# A two-helix minibinder against a TetR C-terminal domain

Our target was a Mammaliicoccus protein annotated as containing a Firmicutes-type TetR C-terminal domain: MIFIYYPLIFDHLSSYKNINNTIGEIPLLYFTSYVSGAGISFIKHWIQDEKRIDKSYLIKHFTTIVNNGPVPLMEKEQFPK

We began from this 66-residue minibinder: SEEEEEEEEEELAEEKKKLVIELAEPIKKVAVAAIMRRVPGGIAEEAVKEFVKIFDKRVEELLAEL

Co-folded model of the target and the binder:
């Protein structure tokens, strides 16, 4: 009886170590996939765009979004100052 | 001529590949810097490794599409 519970406890503790590989409550792989997808989307759109913005502006915009998210950018256009 | 059009298309594809390679590095560096700044230190290194692995694979896929 007792040794049956010990293996289950160790498996449970291993699950808790996997939880530490999160950003907030989001599993790490979803976060890194999201950031990778965003970067590839920026490059792919820029390559296809007939009216390409300057490369330095592309990188600046990606930097802003990856650090802060897109929501603050939308709010800036609504503020007169 | 048809042969000249094929040469122009290959040159455009090669130019796009060079642009992808040029953009991939600074985009990757910005994302790595953001992860290192925001993610706790013990997890940040693993997050960077997983991000780079996925990102580099997707860059290769994009290059193959051109």

The site was mostly helical. Binder helix 1 lay along the target's I47, W46, I43, I59 and F62, while helix 2 crossed the target's L28, T32, S36 and I40. All the structures and binding outcomes here came from computation, and none was measured. Each variant was built on the best design so far, the reference, and compared with it.

## Along the two helices

We started with L to V at position 23 in helix 1, where leucine sat against the target's I43, W46, K55 and L58. The variant was expected to be a stronger binder and became the reference. Valine kept all four partners, and the binder's L62 now reached target I43. Perhaps the shorter side chain let the helices settle closer.

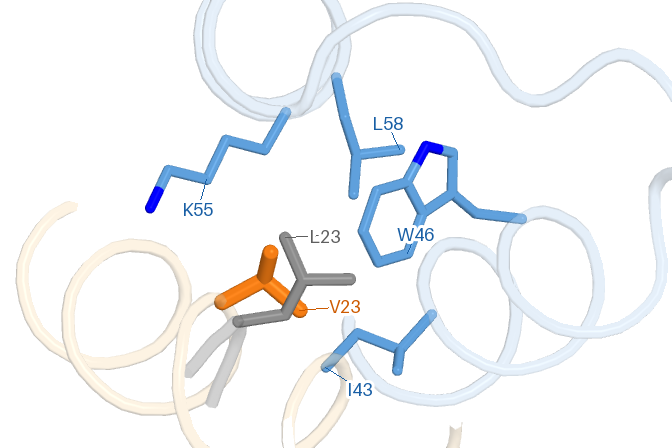
L to V at position 23, with the old side chain gray, the new one orange, and target I43, W46, K55 and L58 blue. Throughout, dashed lines are the polar contacts of just the one model drawn; the discussion ignores those that don't recur across predictions.

Next came F to Y at position 55 in helix 2, whose ring rested on the target's S36, G39 and I40. The ranking hardly moved, so phenylalanine stayed. Tyrosine held S36 and I40 but lost G39, and its hydroxyl found no hydrogen bond to the target.

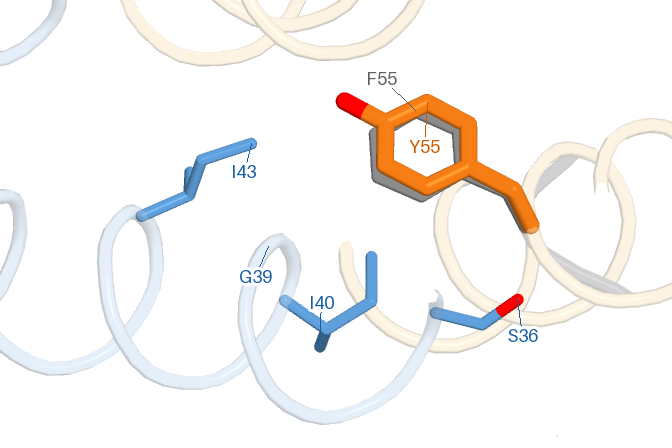
F to Y at position 55, with target S36, G39, I40 and I43.

Near the end of helix 2, E to W at position 65 replaced a glutamate that formed a salt bridge with target K44. This was predicted to be harmless, but the reference stood. Tryptophan lay against the target's K44 and Q48, possibly trading charge pairing for packing of similar worth.

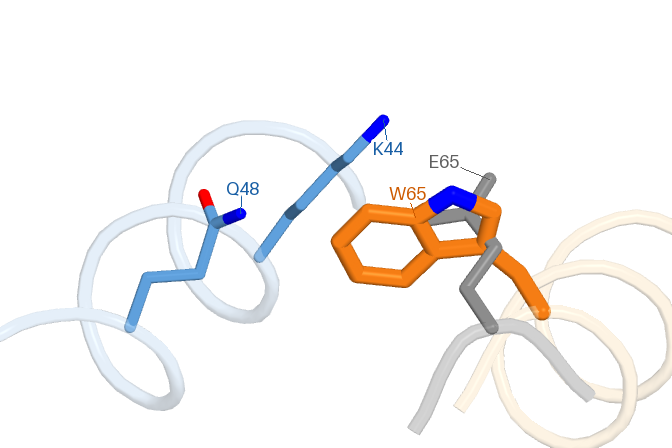
E to W at position 65, with target K44 and Q48.

## The start of helix 2

One variant combined E to M at position 22 with E to Y at position 50. The first glutamate paired with target K55, and the second touched target T32. The pair ranked level with the reference and was set aside. Methionine stayed against K55 without the salt bridge, and tyrosine added target L28. Helix 1 lost some contacts, so gains and losses may have cancelled.

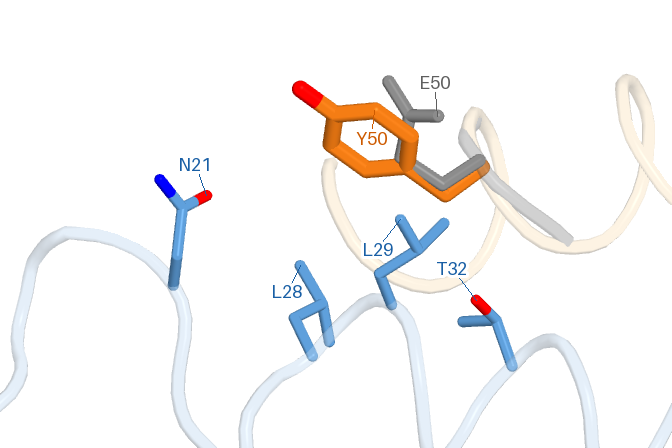
E to Y at position 50, with target N21, L28, L29 and T32.

Then we had E to R at position 46 with E to Q at position 50, where the glutamates touched the target's L28 and T32, respectively. This variant ranked higher, and both mutations were carried forward. Arginine kept L28 and hydrogen-bonded to target N21. Glutamine lay across the target's L28, L29 and T32, hydrogen-bonding to T32 and the L29 backbone. An amide can both donate and accept hydrogen bonds, which plausibly suited this patch.

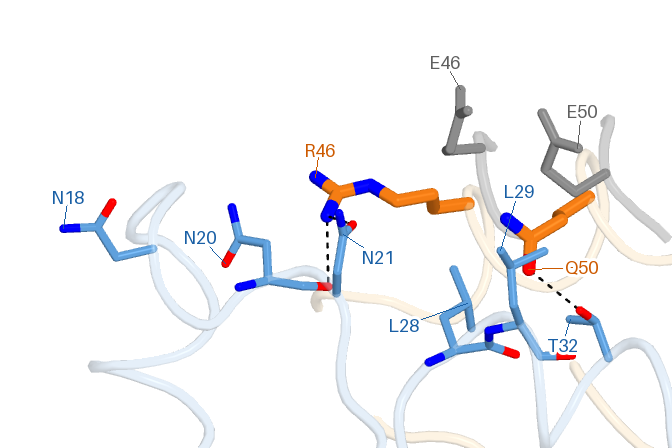
E to Q at position 50 and E to R at position 46, near target N21, L28, L29 and T32.

R to E at position 46 reversed one of those mutations, at the arginine touching target N21 and L28. Predicted binding was essentially unchanged, and arginine remained. Glutamate kept only L28, and the binder's loop lost the target's N21 and T22. Since this mattered so little, Q50 probably accounted for most of the earlier gain.

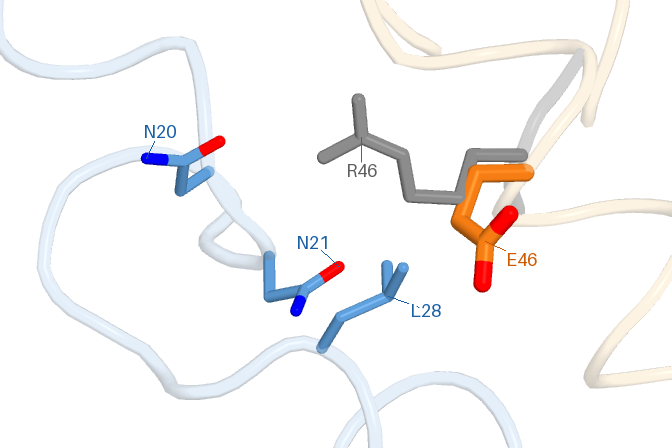
R to E at position 46, with target N20, N21 and L28.

## The center and the margins

E to L at position 15 altered a helix 1 residue with no lasting target contact. It ranked about the same and was not kept. Leucine made no steady contact either, presumably leaving its hydrophobic surface little to do.

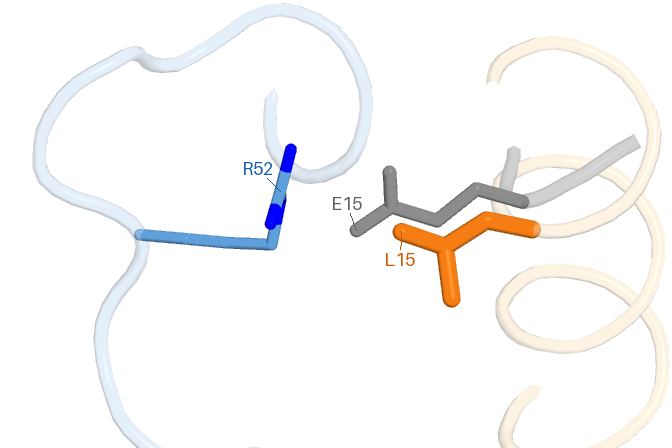
E to L at position 15, with target R52.

With R to A at position 58, we turned to an arginine that touched target I40 and hydrogen-bonded to the target's S33 backbone. The mutation was predicted to be harmless, though it did not displace the reference. Alanine still met I40, while both that hydrogen bond and the one from binder F51 to target S36 disappeared. Apparently neither was essential.

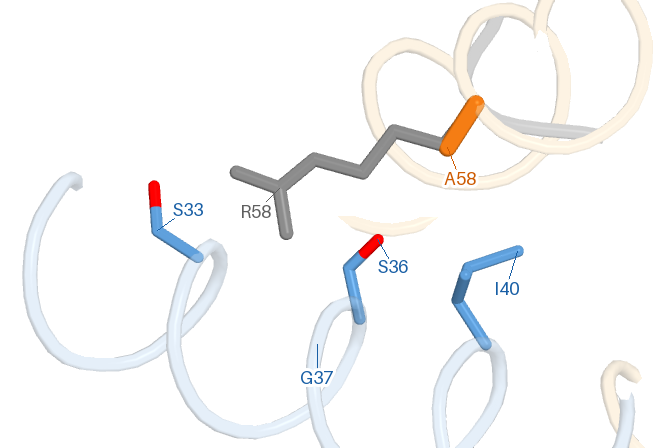
R to A at position 58, with target S33, S36, G37 and I40.

F to Y at position 55 came up again on the newer reference, with phenylalanine still on the target's S36, G39 and I40. Once more the ranking held steady and phenylalanine stayed. Tyrosine kept all three contacts this time, suggesting that either ring could cover these small target residues.

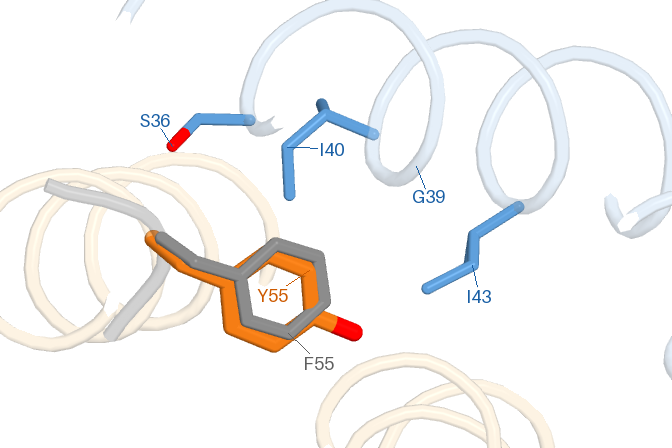
F to Y at position 55 on the newer reference, with target S36, G39, I40 and I43.

In helix 1, K to Y at position 16 came with I to Q at position 27. The lysine only grazed target I47, and the isoleucine nestled among the target's G39, I43, I59 and F62. The result was expected to be a much weaker binder and was dropped. Tyrosine settled on I47, while glutamine kept isoleucine's neighbors and hydrogen-bonded to the G39 backbone. Burying an amide in this hydrophobic pocket was the likelier cost, though the mutations were never separated.

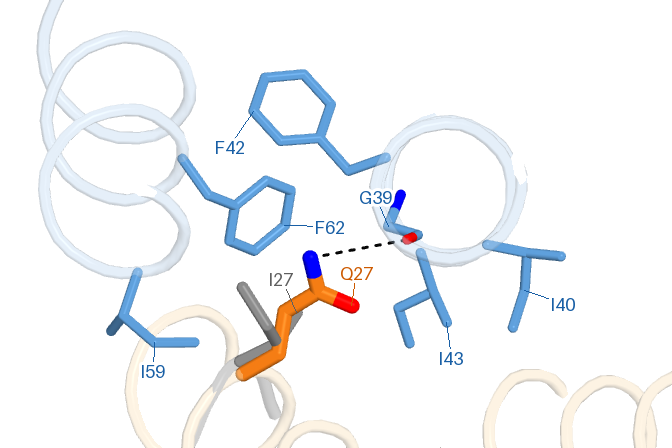
I to Q at position 27, with target G39, I40, I43, I59 and F62.

V to I at position 59 lengthened a helix 2 side chain that just brushed target I40. It made no clear difference to the ranking, and valine stayed. Isoleucine made fuller contact with I40, but shifts elsewhere, including the loss of target G39 by binder I27, may have offset that.

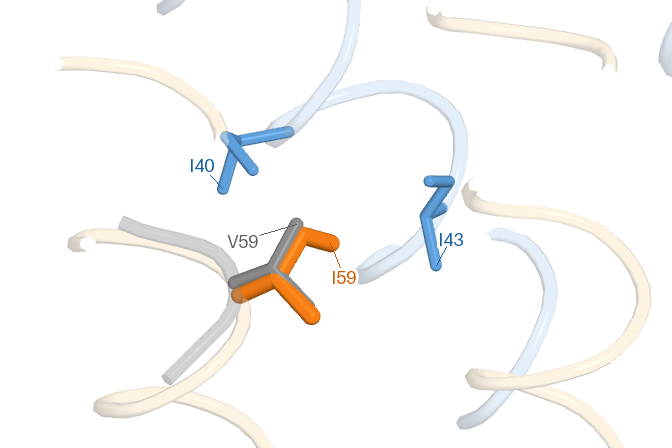
V to I at position 59, with target I40 and I43.

E to D at position 15 revisited the glutamate without a steady partner. This was predicted to be neutral and was not adopted. Like leucine, aspartate stayed clear of the target, so the position seemed to lie outside the working interface.

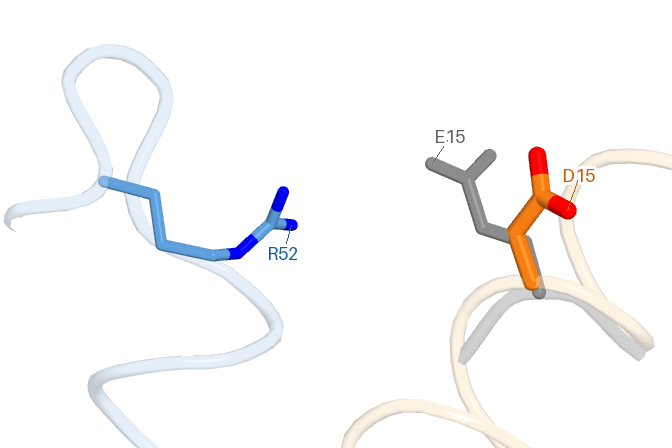
E to D at position 15, with target R52.

## Around the target's L28

Q to W at position 50 replaced the glutamine that touched target L28 and hydrogen-bonded to L29 and T32. The variant ranked lower, so glutamine stayed. Tryptophan touched L29 and T32 but lost L28 and both hydrogen bonds. Tyrosine had been tolerated in place of glutamate, alongside another mutation, so losing glutamine's bonds seemed a better explanation than aromatic bulk alone.

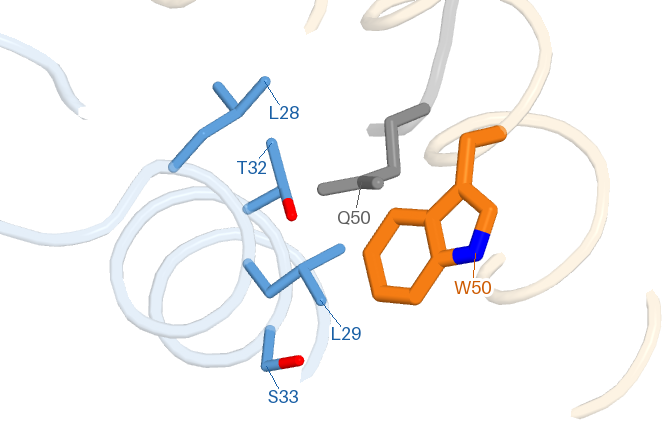
Q to W at position 50, with target L28, L29, T32 and S33.

One turn earlier, A to F at position 47 enlarged a residue in faint contact with the target's I23, L28 and T32. This was predicted to be harmful and was discarded. The ring reached the target's E25, L28 and L29, while binder V39 lost the target's I23 and F31, and binder A34 lost target V66. The bulk may have wedged this end of the binder away.

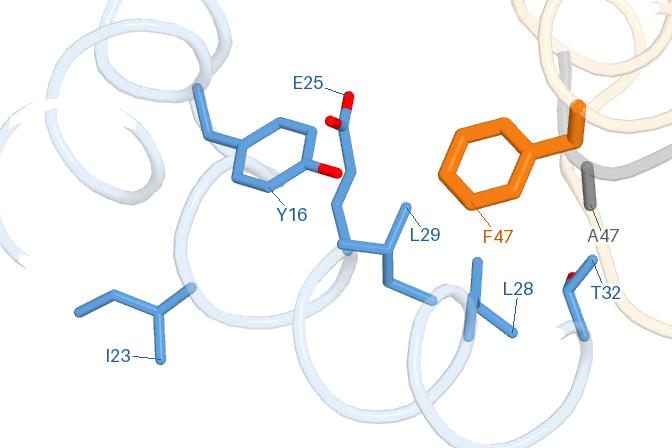
A to F at position 47, with target I23, E25, L28, L29 and T32.

L to V at position 19 was paired with I to V at position 43. The leucine touched the target's W46 and R52, and the isoleucine, in the binder's loop, touched the target's N21, T22, I23 and L28. Together they gave what was expected to be a weaker binder, and neither was kept. Binder V19 met target W46 and I47, and binder V43 met only target N20 and L28. Shorter side chains may have filled these spots less well, but either mutation could have been responsible.

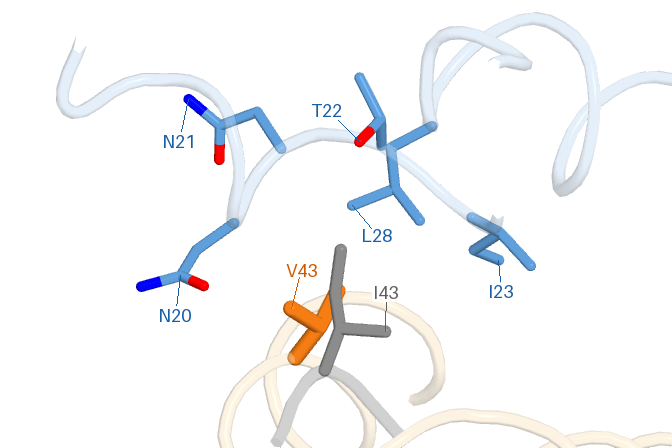
I to V at position 43, with target N20, N21, T22, I23 and L28.

## Helix 1 and the loop

E to V at position 22 changed the glutamate paired with target K55. The variant ranked alongside the reference, which stayed. Valine touched K55 without a salt bridge, as methionine had, suggesting that the charge contributed little.

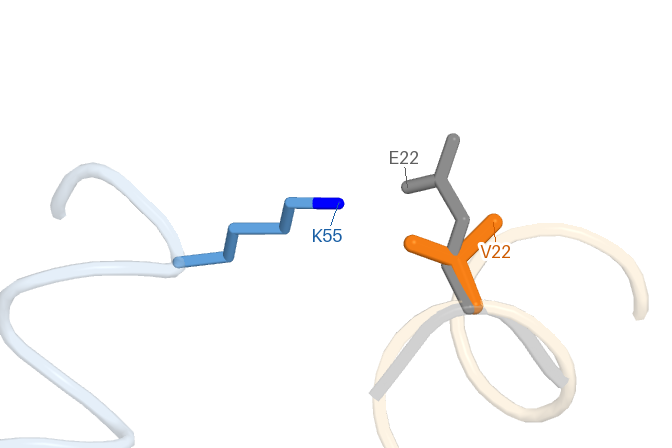
E to V at position 22, with target K55.

We then had P to I at position 26 with I to Y at position 35, whose original residues touched the target's I59 and F31, respectively. This variant ranked far lower and was dropped. The new isoleucine kept I59, and tyrosine met F31 and target V35, but binder V23 lost the target's I43 and L58. Removing proline could have reshaped the helix, or tyrosine could have displaced it; the pair left that unresolved.

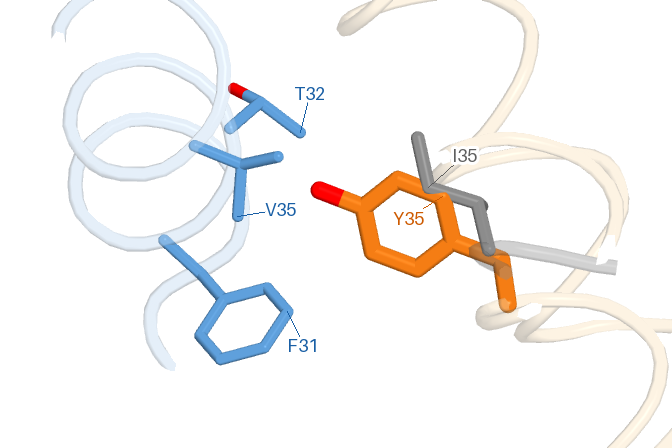
I to Y at position 35, with target F31, T32 and V35.

A to Q at position 31 changed an alanine that touched target F62. The mutation was predicted to be helpful and entered the reference. Glutamine touched target V35 instead, binder V30 gained target V66, and binder K16 and L19 regained target I47. Helix 1 may have seated better, but those I47 contacts had also appeared in lower-ranking variants, so the contacts did not fully explain the gain.

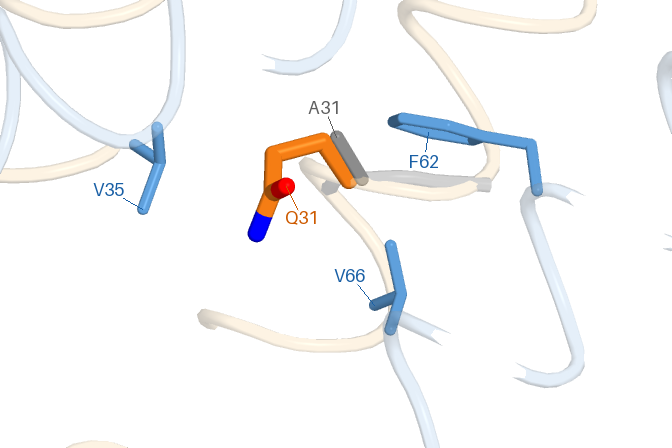
A to Q at position 31, with target V35, F62 and V66.

I to L at position 43 returned to the loop residue lying on the target's N21, T22, I23 and L28. Predicted binding barely changed, and isoleucine stayed. Leucine kept just I23 and L28, suggesting that those hydrophobic partners mattered most.

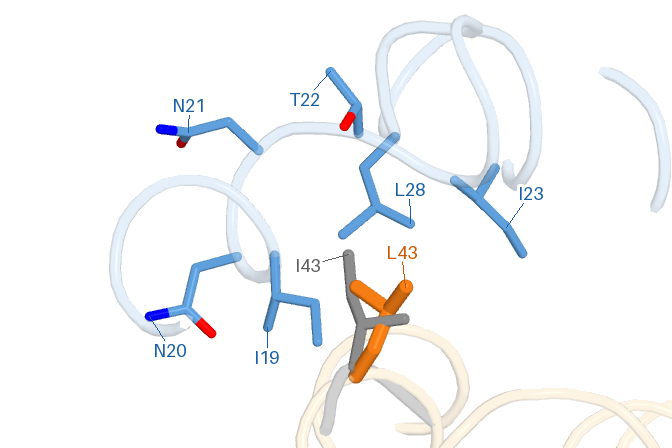
I to L at position 43, with target I19, N20, N21, T22, I23 and L28.

## The whole interface

The best design carried V23, Q31, R46 and Q50. It ranked far higher than the start and had a confidently predicted interface: SEEEEEEEEEELAEEKKKLVIEVAEPIKKVQVAAIMRRVPGGIAERAVKQFVKIFDKRVEELLAEL

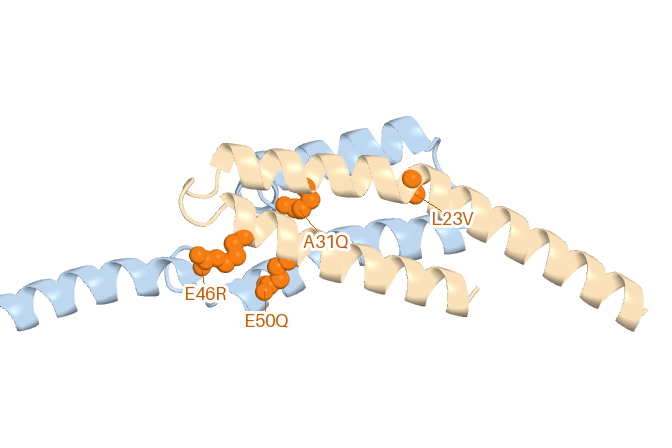
The final complex, with the target pale blue, the binder pale orange and the mutated side chains as orange spheres.

For this target, the predictions favored a hydrophobic face on binder helix 1, with compact valine at 23 against target I43 and W46, and isoleucine at 27 in the pocket by target I59 and F62. They favored glutamine at binder 31, beside target V35, and at binder 50, hydrogen-bonding to target T32. Either phenylalanine or tyrosine served at binder 55, and isoleucine or leucine at binder 43. Charges at binder 15, 22, 46, 58 and 65 appeared individually negotiable.

The predictions argued against a large ring at binder 47 and tryptophan at 50. With less certainty, because these mutations came in pairs, they also discouraged a polar residue at binder 27, shortening 19 and 43 together, and replacing P26 while enlarging 35.